User: The target is a MarR family winged helix-turn-helix transcriptional regulator from Faecousia, possibly just one domain: MHEYRSPALKRLNCLLSEMDAAYHEAAQRQGQNDSTSRILYALCELGSPASLRAVCESTGLSKQTVNSALRKLEADGILYLEPSGARSKRVCLTEAGLRVADATAGRLIRLENSIFDEWPAEDVQQYLGLMERYLQAFRCRLPELGGQE

The starting design is a 74-residue minibinder: MSLVDEIIEILEKAIKDEANKEEARRALRKAEGDPELAVAVGLYLLYRLGRKEGIPLKELDKAADEVERAARER

The two are predicted to dock like this:
Amino acid sequence: MHEYRSPALKRLNCLLSEMDAAYHEAAQRQGQNDSTSRILYALCELGSPASLRAVCESTGLSKQTVNSALRKLEADGILYLEPSGARSKRVCLTEAGLRVADATAGRLIRLENSIFDEWPAEDVQQYLGLMERYLQAFRCRLPELGGQE
Amino acid sequence: MSLVDEIIEILEKAIKDEANKEEARRALRKAEGDPELAVAVGLYLLYRLGRKEGIPLKELDKAADEVERAARER
């Protein structure tokens, strides 16, 4: 019998899936879809105004998904886009957007902060450091899968 | 009268479409007992549903003030 995976990898996959489900539930509890929740979360972290590029990078969503969510939020009066140079745009929360973002994403961020506040600082640093180390190793090895460069 | 009931009344006064009122009512009932969640849901739905109906932002802003005031007075 050929061994295909370690118990550690199986547990990691389960944790990632459960984390995704938990954040999906958080968005649902606030009456939002995932894209809206992630955009407002990014704007609370980055501050408003924020470059469109920074929002895409912060959310980890495709540019198409971000643009679609931004159009809906703009129609809702939550934010608007404005030019920030020849080819750049900024995402700006309106007064309504600031209220909504603080009440939704802001509440989630405060909850997340309280979780880390209960941990020793060294545990938080180790947790983040190990996550970063795995991510960097994986990205470094991606070319070994072949295909697109 | 609960905070959720009060927020529902504020939204139903601002929003005209009966289906949108029902959506707001249903979502806000799930926030019963959690004042911060009720405000979050109420504010988001107010602007999303109100703008969908073409209600001017100035009117929605006034309703949002009422929602925040109701929560503060609790």

Where do they meet?

Advisor: Binder helices 3 and 4 and the loop before them face three target patches: Q30 to T36, D76 to I78, and a helix spanning A96 to R107. All structures and binding changes here are computational predictions, not observations. Each design is compared with the reference, the best so far, initially the starting sequence.

User: Binder D34 forms a salt bridge with target R107, and D61 grazes target A96 and R99. Is D34→E with D61→N a predicted downgrade?

Advisor: No, essentially a lateral move, so the reference stays. E34 holds no steady contact, while N61 makes a backbone hydrogen bond with target R99. Binder A64 gains contact with R99, and Y44 loses target T36. Gains and losses may cancel.

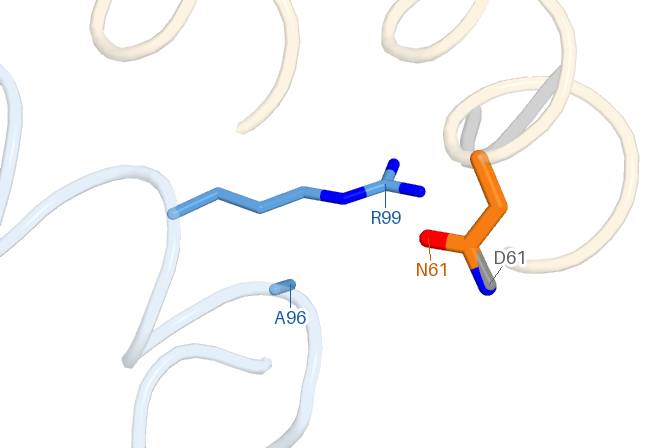
D61→N beside target A96 and R99, with the old side chain gray, the new one orange and target residues blue. In every panel, a dashed line is a polar contact in that particular model; the text counts only contacts that most of the models share.

User: Binder L43 brushes target R99, V100 and A103, and R48 rests against target D76. What would you anticipate from L43→R with R48→N?

Advisor: A decline in predicted binding, with no reliable placement of the binder. R43 may be repelled by target R99, while N48 gives up a positive charge near the acidic D76.

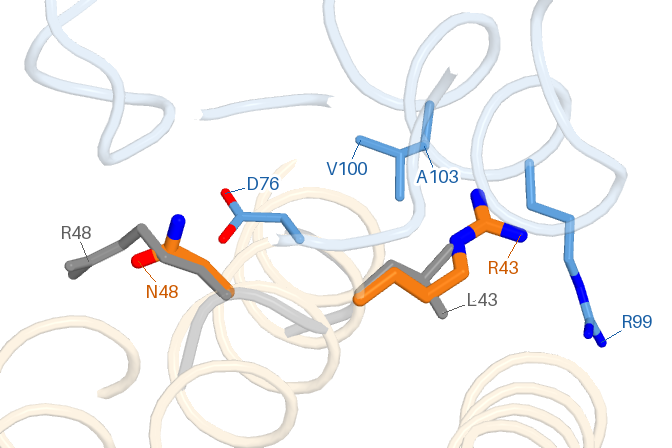
L43→R and R48→N overlaid on the reference pose, with target D76, R99, V100 and A103.

User: Binder A40 nestles against target A103 and T104. Does A40→S, with R48→Q beside target D76, tighten or loosen the modelled complex?

Advisor: It loosens it, leaving the arrangement uncertain. Serine may be too polar for that snug spot, and R48's charge is lost again. Either could be responsible.

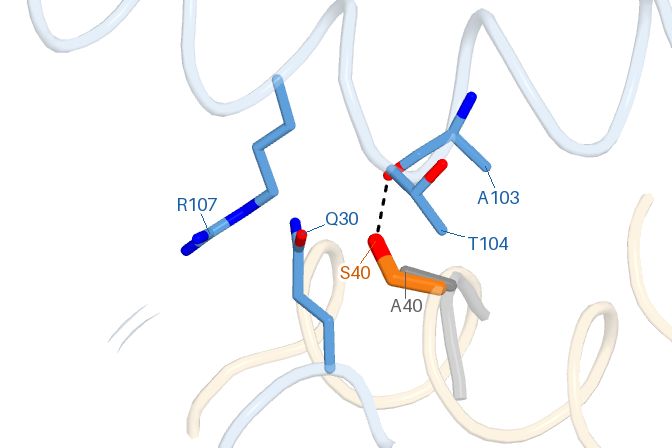
A40→S near target A103, T104 and R107.

User: Binder E68 forms a salt bridge with target R99, which D61 skims. True or false: with D61→E and E68→I, predicted binding falls below the reference.

Advisor: True, it is expected to bind less well. Isoleucine cannot form that bridge and suits helices less well, but without a trustworthy structure the cause stays open.

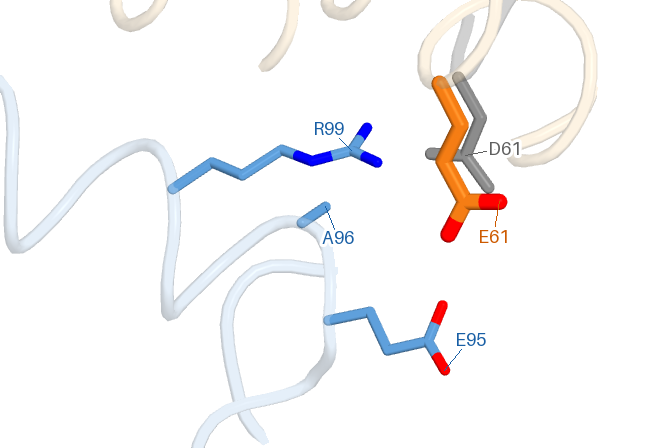
D61→E near target E95, A96 and R99.

User: Binder L37 and V41 both lean on target Q30. Should L37→W with V41→T count as a downgrade?

Advisor: Yes, a predicted downgrade, with no dependable docking. Tryptophan may be too bulky, and threonine makes a hydrophobic contact partly polar.

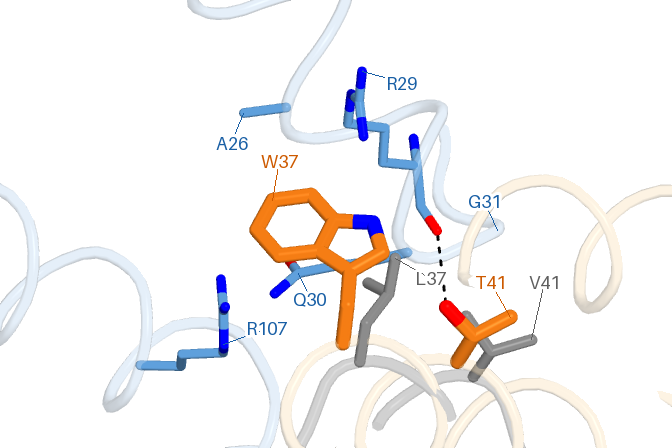
L37→W and V41→T around target R29, Q30 and G31.

User: What do you expect from R48→M and E68→R, at the binder's contacts with target D76 and R99 respectively?

Advisor: A decline in computed binding, and the binder's position becomes unclear. Methionine offers D76 no charge, and R68 would face another arginine, so both charge matches are probably spoiled.

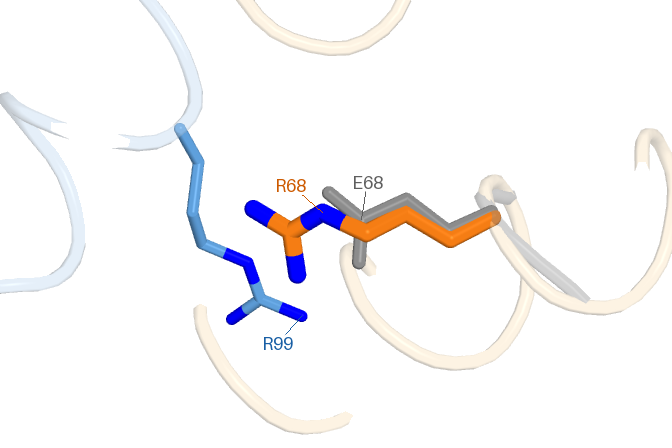
E68→R overlaid on the reference pose, with target R99.

User: Binder E36 lies along target R107 and forms a salt bridge with it, while Y47 covers target I78, A96 and V100. Do E36→K and Y47→L tighten or loosen the modelled complex?

Advisor: They loosen it, and no convincing arrangement emerges. Lysine likely turns attraction into repulsion, and leucine may not span the hydrophobic patch as the ring does.

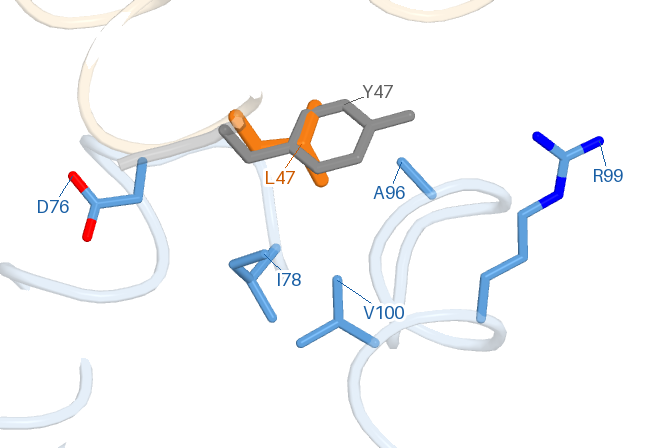
Y47→L near target I78, A96 and V100.

User: True or false: L37→F at target Q30, with R48→E at target D76, weakens predicted binding.

Advisor: True, it is expected to bind less well, with its placement in doubt. E48 would put two acids together, and phenylalanine may crowd Q30.

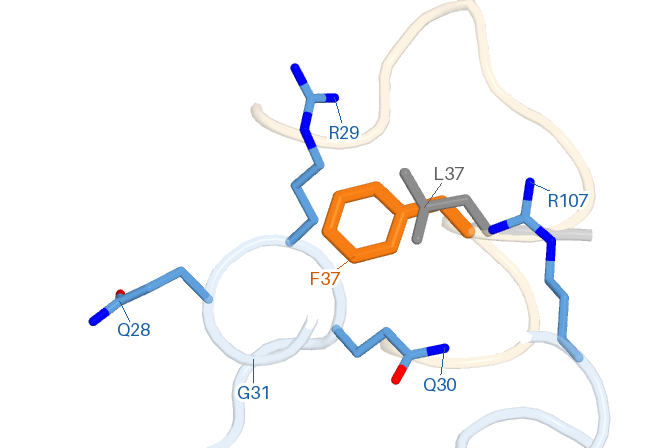
L37→F near target R29, Q30 and G31.

User: Is L37→Y with V41→H, changing both binder residues that rest on target Q30, a downgrade?

Advisor: Yes, a predicted downgrade, without a settled binding mode. Two rings with polar groups may fit poorly where compact aliphatic side chains sit.

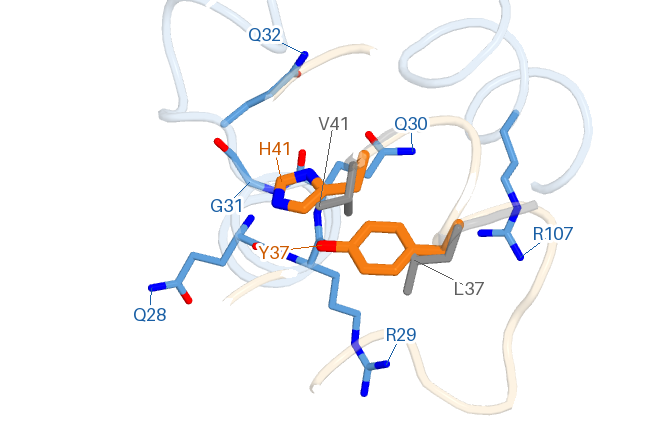
L37→Y and V41→H overlaid on the reference pose, around target Q30 and G31.

User: What would you anticipate from D34→E, at the bridge to target R107, with L43→R, at the light contact with target R99, V100 and A103?

Advisor: A decline in predicted binding, with no clear pose. D34→E is tolerated alongside D61→N, whereas both designs containing R43 fare worse. That points to the arginine, plausibly unwelcome beside a hydrophobic patch and a like charge.

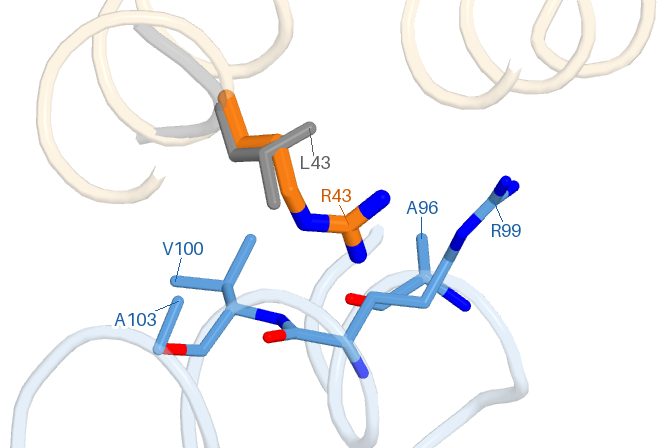
L43→R overlaid on the reference pose, with target R99, V100 and A103.

User: Y47→N replaces the ring on target I78, A96 and V100, and E68→R replaces a partner of target R99. Is the modelled complex tighter or looser?

Advisor: Looser, and its geometry is unreliable. Small, polar asparagine would leave hydrophobic surface uncovered, and R68 may repel R99.

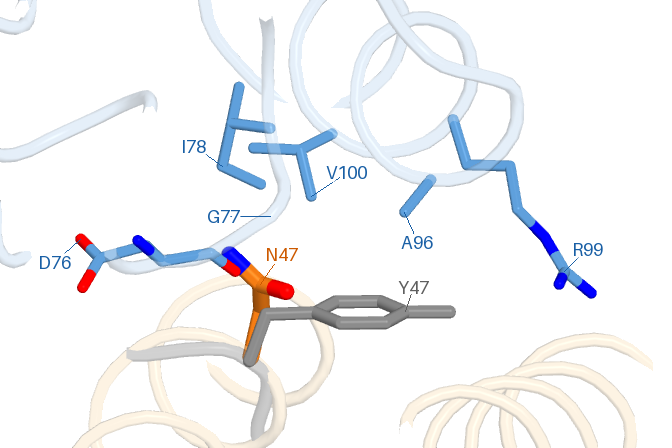
Y47→N overlaid on the reference pose, with target I78, A96 and V100.

User: True or false: A40→R against target A103 and T104, with E68→V at the R99 bridge, lowers predicted binding.

Advisor: True, it is expected to bind less well, and it docks with little certainty. Arginine probably cannot fit alanine's space, though valine's share is unknown.

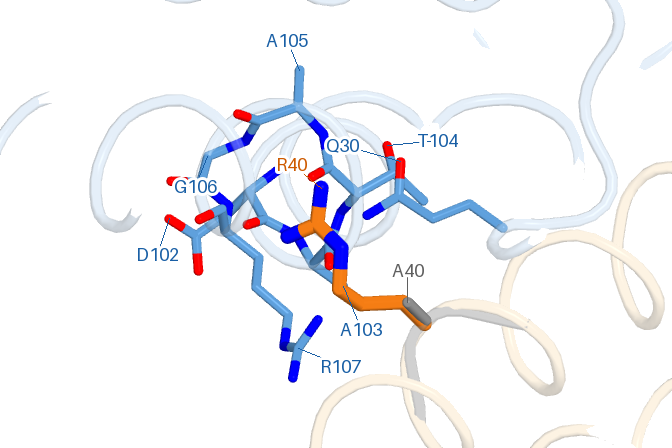
A40→R overlaid on the reference pose, with target A103, T104 and R107.

User: Binder R51 touches target D76. Is R51→L, with L37→V at target Q30, a downgrade?

Advisor: Yes, a predicted downgrade, with no firm placement. Valine may fall short of Q30, and leucine offers the aspartate no polar partner.

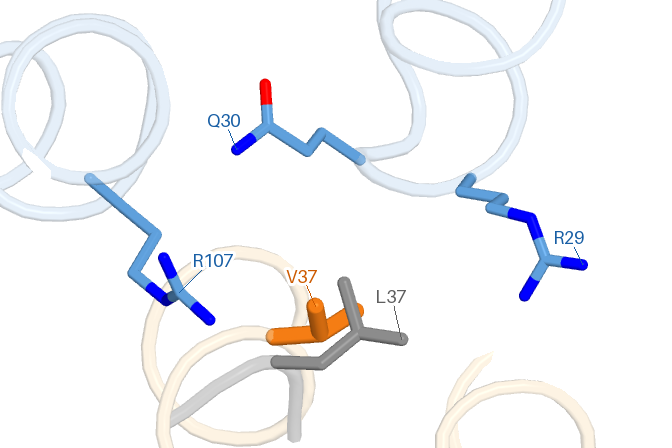
L37→V near target R29, Q30 and R107.

User: Binder Y44 lies across target G31, Q32, T36 and V100. What do you expect from Y44→L, with R51→Q beside target D76?

Advisor: Essentially no change in predicted binding, so the reference stays. L44 keeps only G31, and binder Y47 loses target I78. However, Q51 touches target D76 and G77, L37 reaches target R29, and R48 gains a salt bridge to D76 and a hydrogen bond to G31's backbone. These seem to offset the lost ring.

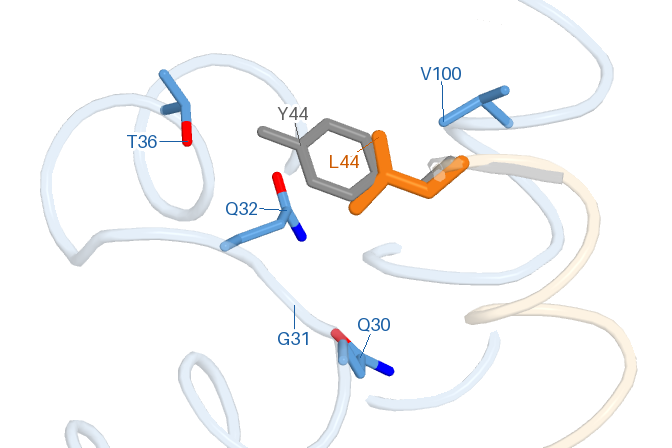
Y44→L near target G31, Q32, T36 and V100.

User: Do L37→E and V41→E, both at the contact with target Q30, tighten or loosen the modelled complex?

Advisor: They loosen it, leaving the pose unresolved. Burying two neighboring acids is likely costly, since they shed water and repel each other.

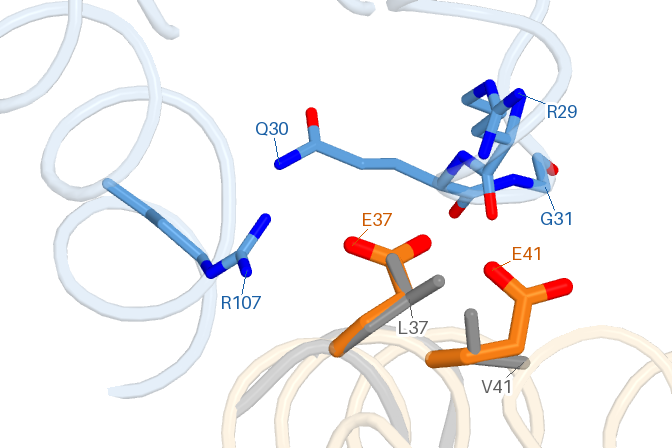
L37→E and V41→E overlaid on the reference pose, around target R29 and Q30.

User: True or false: L37→M at target Q30, with A40→V against target A103 and T104, weakens predicted binding.

Advisor: True, it is expected to bind less well, with no credible docking. Both remain hydrophobic, so shape may matter: branched valine could hold the helices apart, and methionine is floppier than leucine.

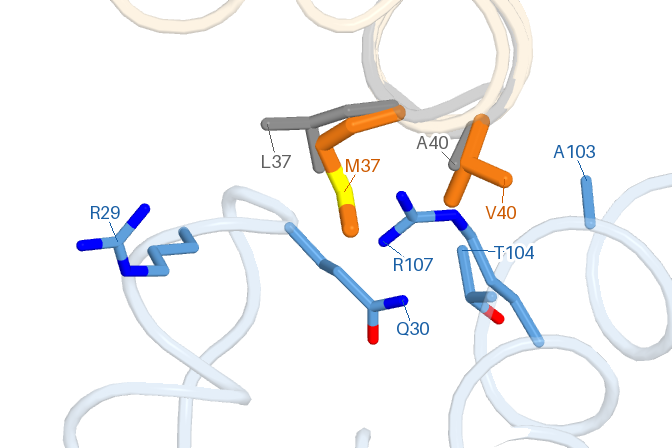
L37→M and A40→V overlaid on the reference pose, with target Q30, A103 and T104.

User: Binder K30, in helix 2, has no steady target contact, while E68 bridges to target R99. Is K30→E with E68→M a downgrade?

Advisor: No, a large predicted upgrade, and this design becomes the reference. E30 makes no steady contact, M68 only grazes R99, and binder R51 gains a hydrogen bond to the backbone of target A75.

Those contacts hardly explain so large a gain. E30 might stabilize the binder or complement the site's arginines from afar, and methionine suits a helix, but neither substitution is isolated. The E68 bridge appears dispensable, so its loss alone is a poor explanation for earlier declines.

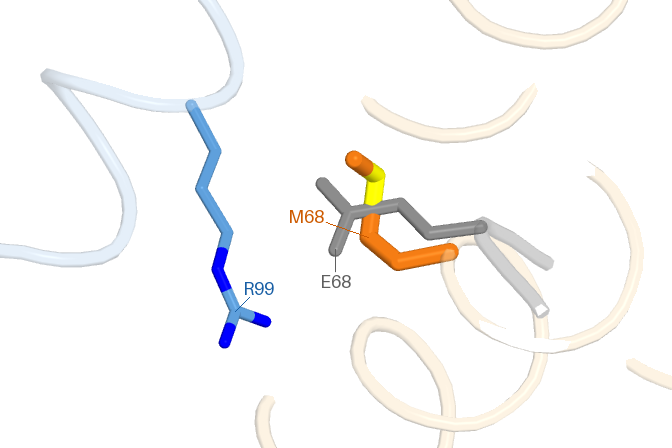
E68→M beside target R99.

User: Binder L57 rests on target G77. What would you anticipate from L57→I, with A40→V against target A103 and T104?

Advisor: A large decline in predicted binding from the new reference, with no reliable pose. Both add branching next to the backbone, which may disturb close helical packing. Valine again looks too big for position 40, though isoleucine could contribute.

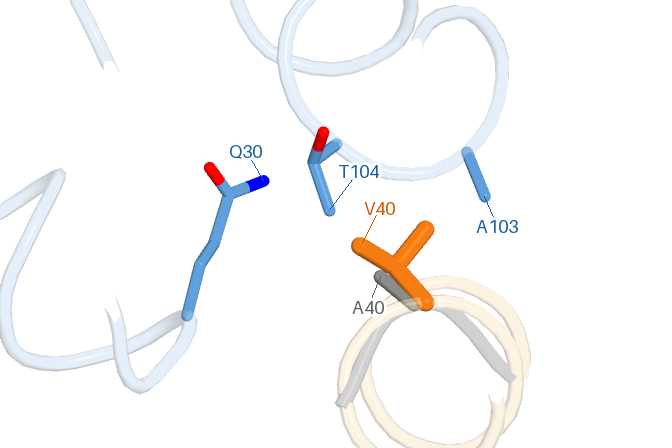
A40→V overlaid on the reference pose, with target Q30, A103 and T104.

User: Binder K21 and A27, in helix 2, make no steady target contacts. Do K21→R and A27→L tighten or loosen the modelled complex?

Advisor: They tighten it, making this the reference. R21 still has no steady contact, while L27 lightly touches target Q28 and G31. Leucine may extend the interface or brace the fold, but such faint contacts leave the gain largely unexplained.

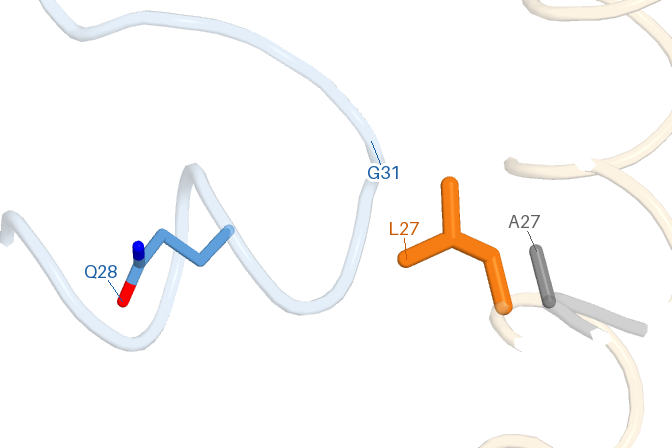
A27→L near target Q28 and G31.

User: Which design is best overall?

Advisor: That last one, carrying K21→R, A27→L, K30→E and E68→M. Its predicted binding is far better than the start's, and its interface is modelled with confidence: MSLVDEIIEILEKAIKDEANREEARRLLREAEGDPELAVAVGLYLLYRLGRKEGIPLKELDKAADEVMRAARER

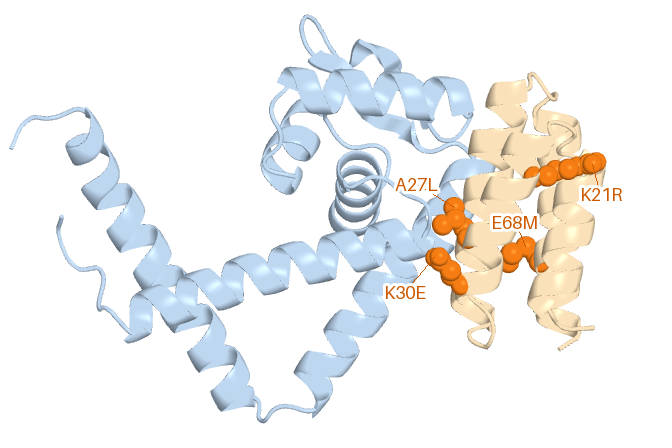
The final complex, with the target pale blue, the binder pale orange and side chains that differ from the start as orange spheres.

User: What does this target want from a binder?

Advisor: The predictions favor keeping the face of binder helix 3: L37 and V41 on target Q30, a tiny A40 against target A103 and T104, and aromatic Y47 over target A96 and V100. Y44 covers the target's G31 region, although leucine is tolerated there alongside Q51. In helix 4, L57 rests on target G77.

Around that core, they favor acids at binder 34 and 36 for target R107 and at 65 for target R99. Near target D76, they favor arginine at 48 and a hydrogen-bond donor at 51. The predicted gains come from the periphery, through E30 with M68 and R21 with L27.

They disfavor enlarging A40, putting rings or acids at 37 and 41, shrinking Y47, and placing positive charges at 36, 43 or 68, facing the target's arginines. Because every substitution comes paired, each single-position preference remains an inference.